The target is a thioredoxin-like fold domain-containing protein from Candidatus Giovannonibacteria, possibly just one domain of the full protein.

Target sequence: MASLQSLSVPGCVECKKFDDWWSKNSPLFPGVKYEKIVMGEDPRWQELVLKYQIMSSPGILVDGELFSSGGVNTAKLTEKLSAIGGSALGGKELGG

The binder is an antibody Fv with a heavy chain (HC) and a light chain (LC), each numbered sequentially.

Starting design: VH: EVQLVESGGGLVKPGGSLKLSCAASGFTFSDYLMSWVRQSPEKRLEWVATITKDGSGTYYPDSVKGRFTISRDNAKNTLYLQMSSLRSDDTAIYYCTRKTKYDTALAYWGQGTILTVSS VL: DIVVTQSPKFMSTSAGDRVSITCKARQDVYDFLNWYQQKPGQSPKLLIYRASNRHTGVPDRFTGSGSGTDFTLTISSVQSEDVADYFCQQGLKALTTFGAGTKLELK

The site includes a target helix bearing W45, Q46, E47, V49, L50 and K51, with loop residues V9, C12, M39 to E41, P43 and Q53 to S57. Binder residues always carry HC or LC, and all others belong to the target. Every structure here is computed, and every binding outcome is inferred from those structures without measurement. Each variant is made from, and compared with, the current lead, initially the starting design.

Problem: How does HC L33->A + HC D103->L + LC Y30->K affect binding?

Solution: It is predicted to weaken binding greatly. In the lead, HC L33 rests against Q46 and E47, the HC D103 backbone hydrogen-bonds to Q46, and LC Y30 lies on V9 and S57, bonding to the latter's backbone. The variant cannot be placed reliably, and no single edit can be blamed.

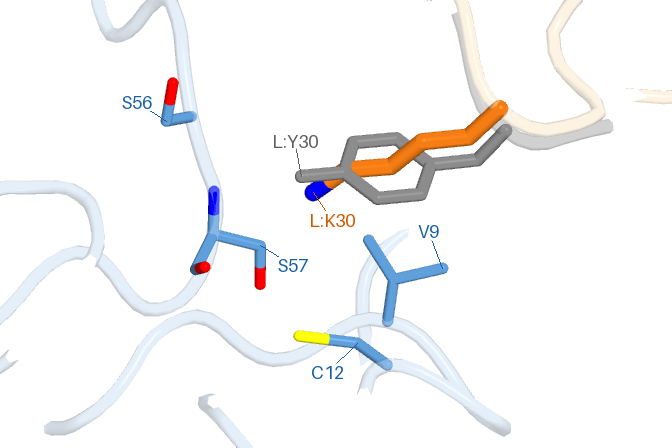
LC Y30->K is overlaid on the earlier pose near target V9, C12, S56 and S57, with the old side chain gray, the new one orange and target residues blue. Dashes in these pictures mark polar contacts in a single prediction; only those that persist from model to model count as bonds in the text.

Problem: What follows from LC K93->G, in CDR-L3?

Solution: Predicted affinity is higher, and this becomes the current lead. The lysine lay against M55, whereas glycine only grazes V49 and I54. Two packing contacts disappear elsewhere, but LC I2 now meets M55 and LC Q27 hydrogen-bonds to its backbone. Removing the long, charged side chain may let these neighbours approach.

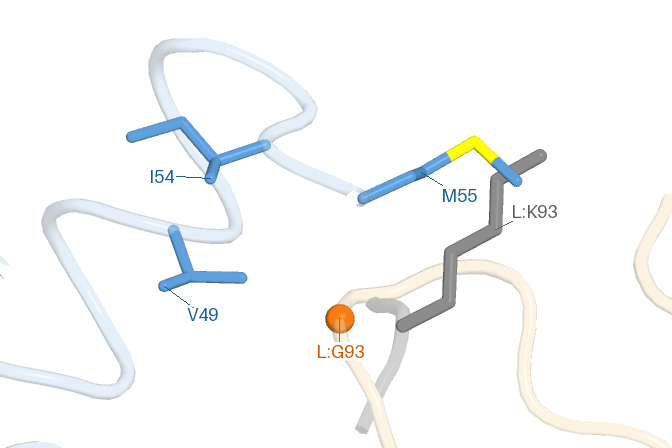
LC K93->G is shown with target V49, I54 and M55.

Problem: How does LC A94->W fare next door?

Solution: It is a far poorer predicted binder and is discarded. Alanine sits against L50, while the tryptophan variant has no dependable pose. The much larger side chain may be hard to accommodate in this particular lead.

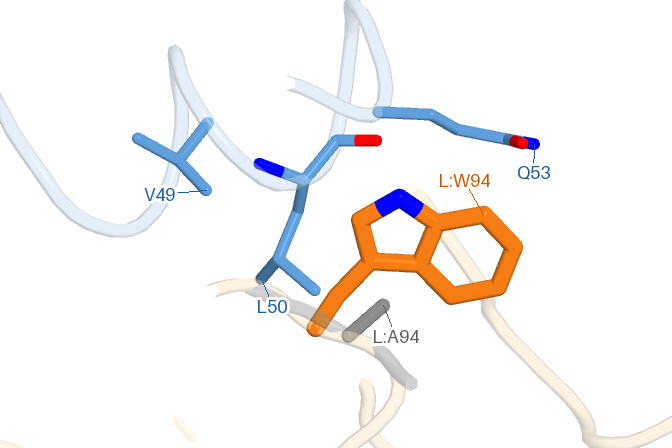
LC A94->W is overlaid on the earlier pose beside target V49, L50 and Q53.

Problem: What does HC Y59->L + LC Y30->R + LC G91->S do?

Solution: The combination is predicted to be severely damaging. It removes two aromatic rings, HC Y59 from L50 and K51 and LC Y30 from V9, C12 and S57, and adds a side chain where LC G91 skims W45. With no trustworthy pose, their effects cannot be separated.

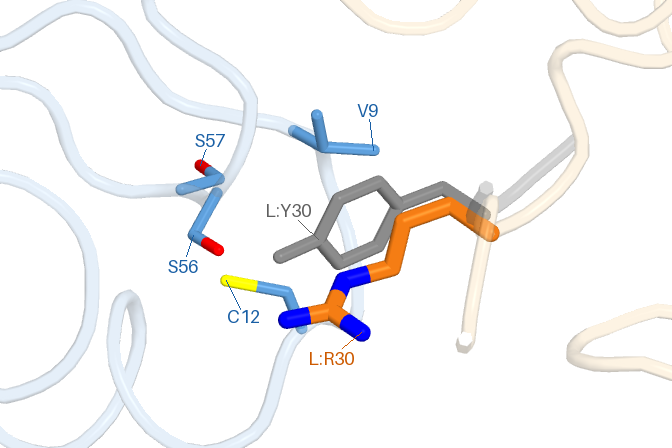
LC Y30->R is overlaid on the earlier pose near target V9, C12, S56 and S57.

Problem: What about LC G91->Y alone?

Solution: Predicted affinity is lower, so the lead stands. Glycine brushes W45, but tyrosine finds no consistent partner on the target, and HC K53 loses its hydrogen bond to the P43 backbone. The ring may disturb CDR-L3 while offering nothing in return.

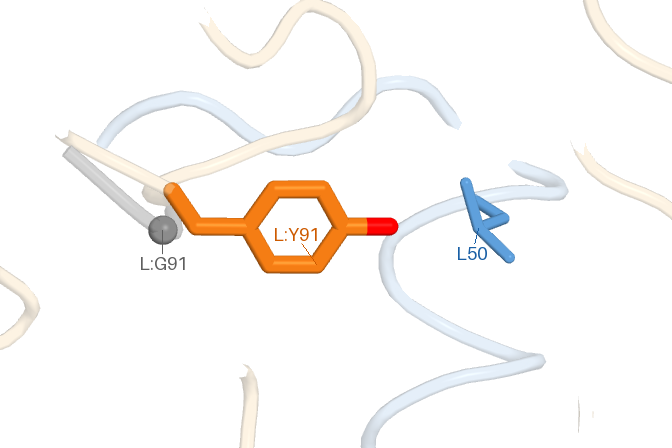
LC G91->Y is shown with target L50.

Problem: What is the effect of LC Y30->F, in CDR-L1?

Solution: It is predicted to be tolerated, with about equal binding, and is not kept. Phenylalanine still covers V9, C12 and S57 but lacks the hydroxyl that bonded to the S57 backbone. LC F32 regains V9, while HC K53 releases P43. The hydroxyl therefore seems dispensable.

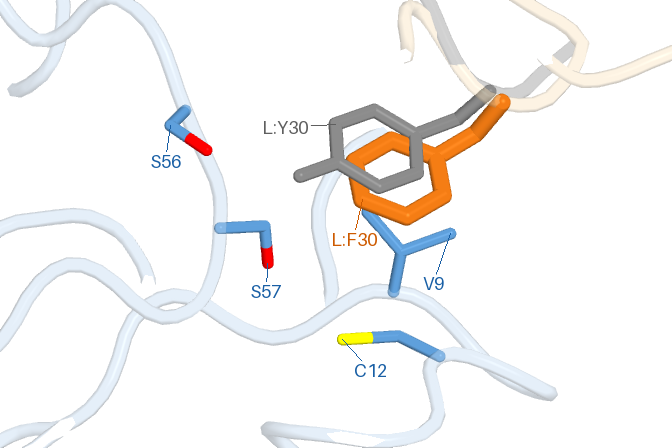
LC Y30->F is shown with target V9, C12, S56 and S57.

Problem: How does LC L95->Y compare with the lead?

Solution: Predicted affinity is essentially unchanged, and the lead stays. Leucine has no lasting contact in CDR-L3, whereas tyrosine hydrogen-bonds to Q53. Such a bond may gain little if it merely replaces bonds to water.

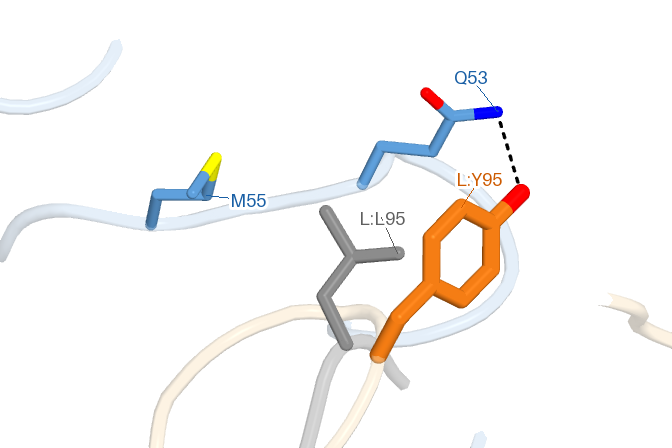
LC L95->Y is shown with target Q53 and M55.

Problem: What results from HC T50->Y + HC D103->R + HC T104->D?

Solution: Binding is predicted to weaken sharply. In the lead, HC T50 just reaches L50, the HC D103 backbone bonds to Q46, and HC T104 nestles against W45 and Q46. Extra bulk and rearranged charges beside the helix are both plausible causes, but no reliable pose emerges to distinguish them.

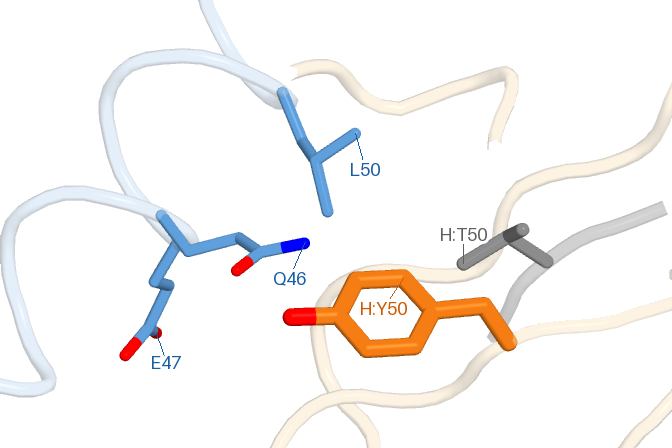
HC T50->Y is shown with target Q46, E47 and L50.

Problem: How does HC T52->V + HC Y59->L + HC Y102->R perform?

Solution: This is a much poorer predicted binder, with no settled placement. HC T52 had touched E47, and HC Y59 covered L50 and K51. HC Y102 lay on E41 and P43, its backbone bonding to W45. Losing two broad rings may be costly, even though arginine could in principle pair with E41.

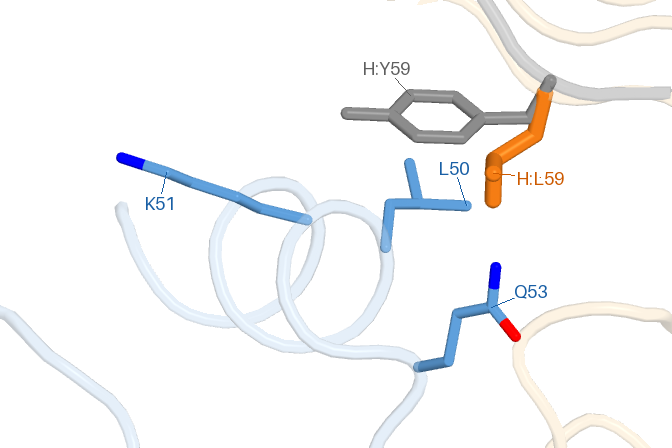
HC Y59->L is overlaid on the earlier pose beside target L50, K51 and Q53.

Problem: What happens with LC F32->Q, in CDR-L1?

Solution: It is predicted to be highly damaging. Phenylalanine spans M39, G40 and W45, while glutamine retains only M39. HC Y102 trades its backbone bond to W45 for one to G40, and LC G93 gains one to I54, without compensating. This greasy patch probably suits a nonpolar ring better than a flexible amide.

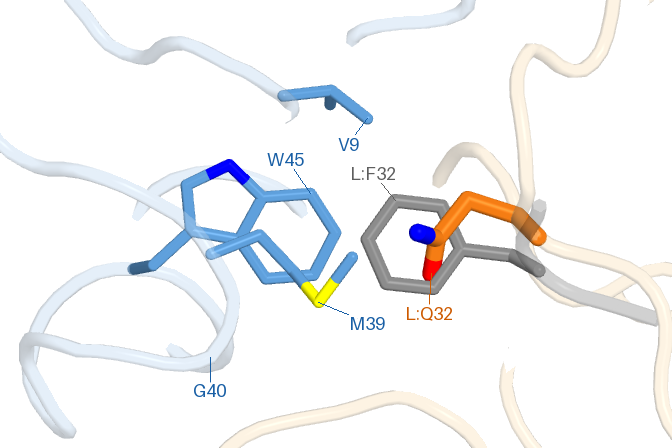
LC F32->Q is shown with target V9, M39, G40 and W45.

Problem: How does HC T52->F, in CDR-H2, turn out?

Solution: Predicted affinity falls, and the edit is dropped. Threonine meets E47, and phenylalanine meets both E47 and L50, so the contacts alone do not explain the loss. A large nonpolar ring may be an awkward neighbour for the charged glutamate.

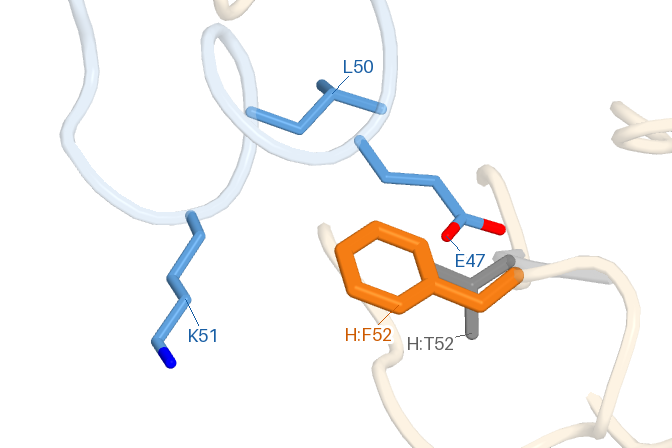
HC T52->F is shown with target E47, L50 and K51.

Problem: What comes of HC D103->I + LC F32->Y + LC R50->I?

Solution: The variant is predicted to weaken binding substantially. The edits alter the HC D103 link to Q46, the LC F32 ring over M39, G40 and W45, and LC R50, which grazes M39 and G40 from CDR-L2. All border one patch, but without a credible pose the cause remains open.

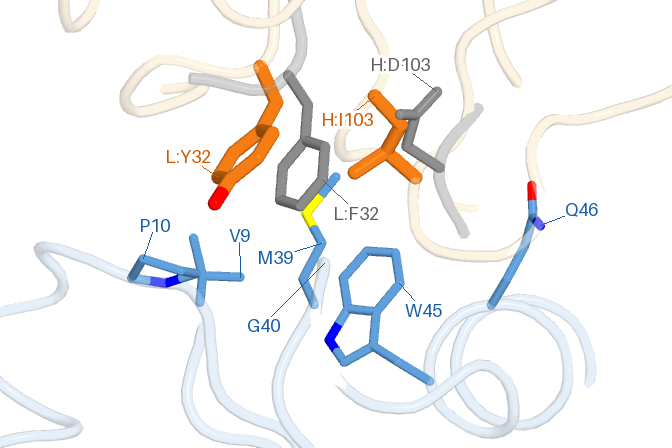
LC F32->Y and HC D103->I are shown with target V9, P10, M39, G40, W45 and Q46.

Problem: What does HC D103->S do by itself?

Solution: It is a poorer predicted binder. Serine preserves the backbone hydrogen bond to Q46, though HC K53 loses its bond to P43. That loss also accompanies the tolerated LC Y30->F, so it explains little. Aspartate may instead help indirectly, by holding CDR-H3 in shape.

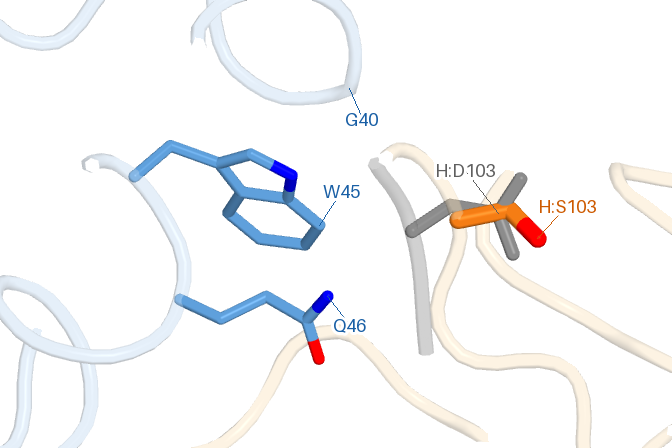
HC D103->S is shown with target G40, W45 and Q46.

Problem: How does HC Y59->W + HC Y102->L + LC Y30->M change binding?

Solution: Predicted affinity is far lower, and the pose becomes uncertain. Three tyrosines are replaced together: HC Y59 on L50 and K51, HC Y102 on E41 and P43, and LC Y30 on V9, C12 and S57. The replacements are all hydrophobic, suggesting that hydrophobicity alone is not enough.

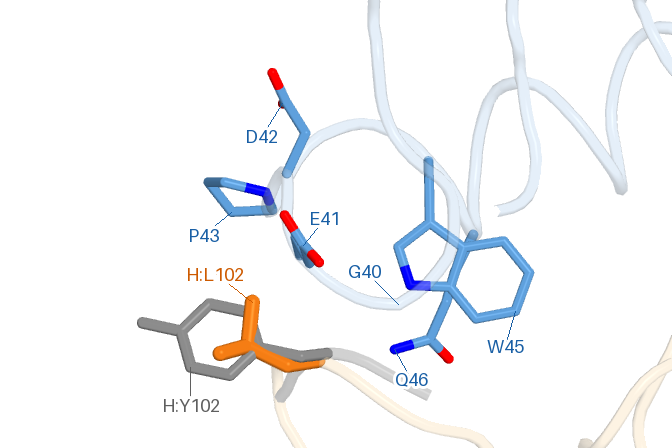
HC Y102->L is shown with target G40, E41, D42, P43, W45 and Q46.

Problem: What is expected of HC K53->H + HC Y59->L + HC Y102->N?

Solution: Predicted affinity is about the same, and the lead is retained. However, the antibody adopts a different pose. HC H53 leaves P43 and E47 to lie on W21 and K24 and hydrogen-bond to N25. HC L59 exchanges L50 and K51 for L28, T78 and S82, and HC N102 has no stable contact. The tie therefore does not show that the original site accepts these edits.

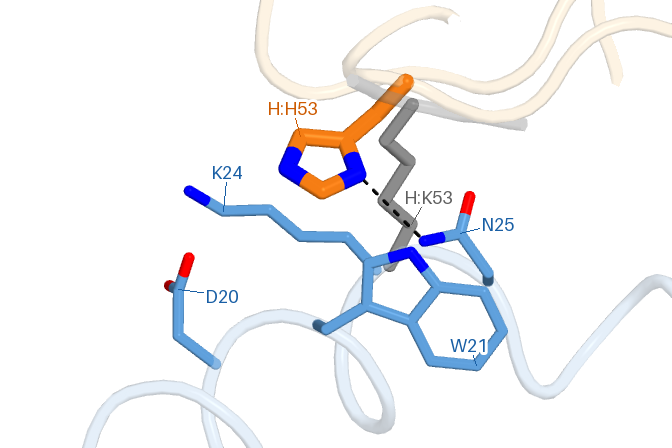
HC K53->H is shown with target D20, W21, K24 and N25, with the old binder overlaid on the new pose.

Problem: What does HC T104->N do in CDR-H3?

Solution: It is predicted to strengthen binding and becomes the current lead. Threonine simply rests on W45 and Q46, whereas asparagine keeps W45 and hydrogen-bonds to Q46, a pairing that suits two amides. LC F32 also reaches V9, and LC A94 forms a backbone-to-backbone bond with I54. These gains plausibly outweigh the lost HC K53 bond to P43.

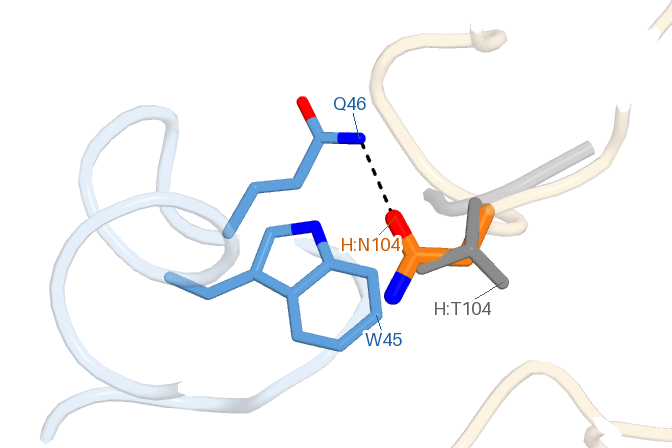
HC T104->N is shown with target W45 and Q46.

Problem: How does HC T50->V + HC K99->I + LC A94->W fare?

Solution: The combination is predicted to be advantageous, and all three edits are carried forward. Nonpolar HC V50 settles against L50, which threonine only skimmed. HC I99, like the lysine, scarcely reaches Q46. LC W94 keeps alanine's contacts with V49, L50 and Q53 and its backbone bond to I54, and adds M55. Tryptophan here was predicted to be very damaging earlier, so its fit apparently depends on HC N104, the accompanying edits, or both. No one edit can take the credit.

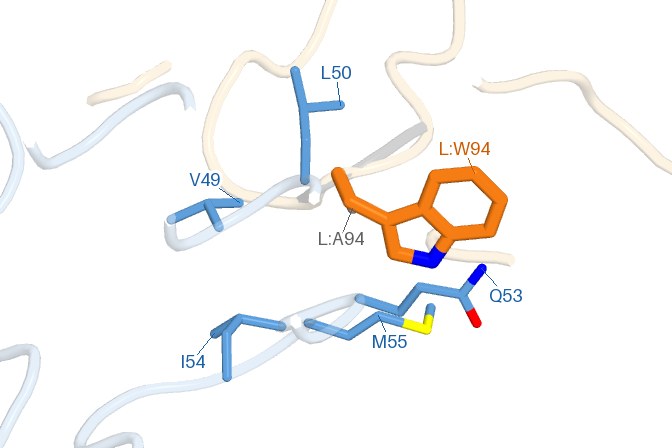
LC A94->W is shown with target V49, L50, Q53, I54 and M55.

Problem: What follows from HC Y59->L + LC Y30->A + LC F32->Y?

Solution: Predicted affinity drops steeply, and the pose shifts. HC L59 keeps L50 but swaps K51 for M55. LC A30 loses V9, C12 and S57 and merely brushes P10. LC Y32 contacts P10 and M39 and bonds to the M39 backbone, but gives up V9, G40 and W45. HC K101 and HC N104 also lose W45, and LC Q27 loses M55. New CDR-H2 contacts apparently cannot offset these losses.

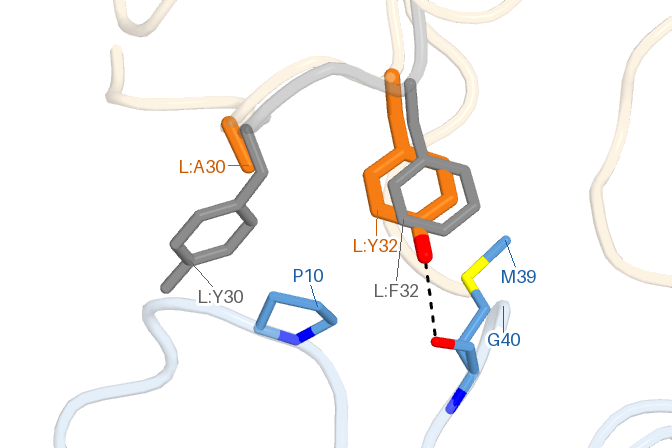
LC F32->Y and LC Y30->A are shown with target P10, M39 and G40, with the old binder overlaid on the new pose.

The best design overall carries HC T50->V + HC K99->I + HC T104->N + LC K93->G + LC A94->W. It is a far better predicted binder than the start, with a confidently modelled interface.

Final design: VH: EVQLVESGGGLVKPGGSLKLSCAASGFTFSDYLMSWVRQSPEKRLEWVAVITKDGSGTYYPDSVKGRFTISRDNAKNTLYLQMSSLRSDDTAIYYCTRITKYDNALAYWGQGTILTVSS VL: DIVVTQSPKFMSTSAGDRVSITCKARQDVYDFLNWYQQKPGQSPKLLIYRASNRHTGVPDRFTGSGSGTDFTLTISSVQSEDVADYFCQQGLGWLTTFGAGTKLELK

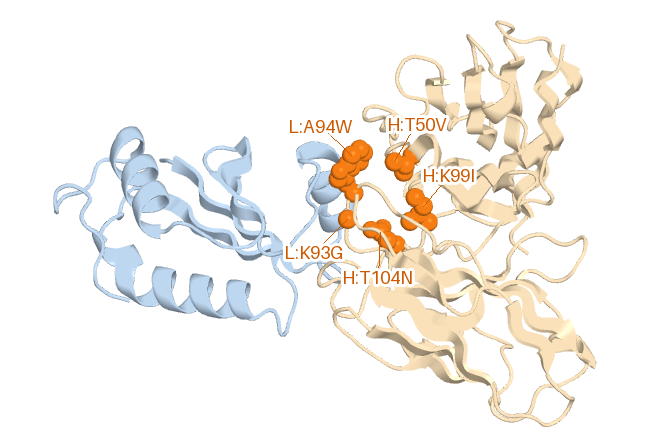
The final complex is shown with the target pale blue, the binder pale orange and side chains that differ from the start as orange spheres.

For this target, the predictions favor nonpolar rings over the loops: phenylalanine at LC 32 on V9, M39, G40 and W45, and tyrosine or phenylalanine at LC 30 on V9, C12 and S57. At W45 and Q46 they favor asparagine at HC 104, supported by backbone hydrogen bonds from HC T100 and HC K101. Around L50 and M55, they favor glycine at LC 93, and valine at HC 50 together with tryptophan at LC 94 in the setting of HC I99 and HC N104. HC L33, HC K53, HC Y59 and HC Y102 complete the interface, although none was edited alone.

The predictions argue against glutamine at LC 32, bulky rings at HC 52 or LC 91, replacing HC D103, and adding LC W94 without its supporting edits. They also discourage replacing several interface aromatics at once, which consistently unsettles or moves the modelled pose.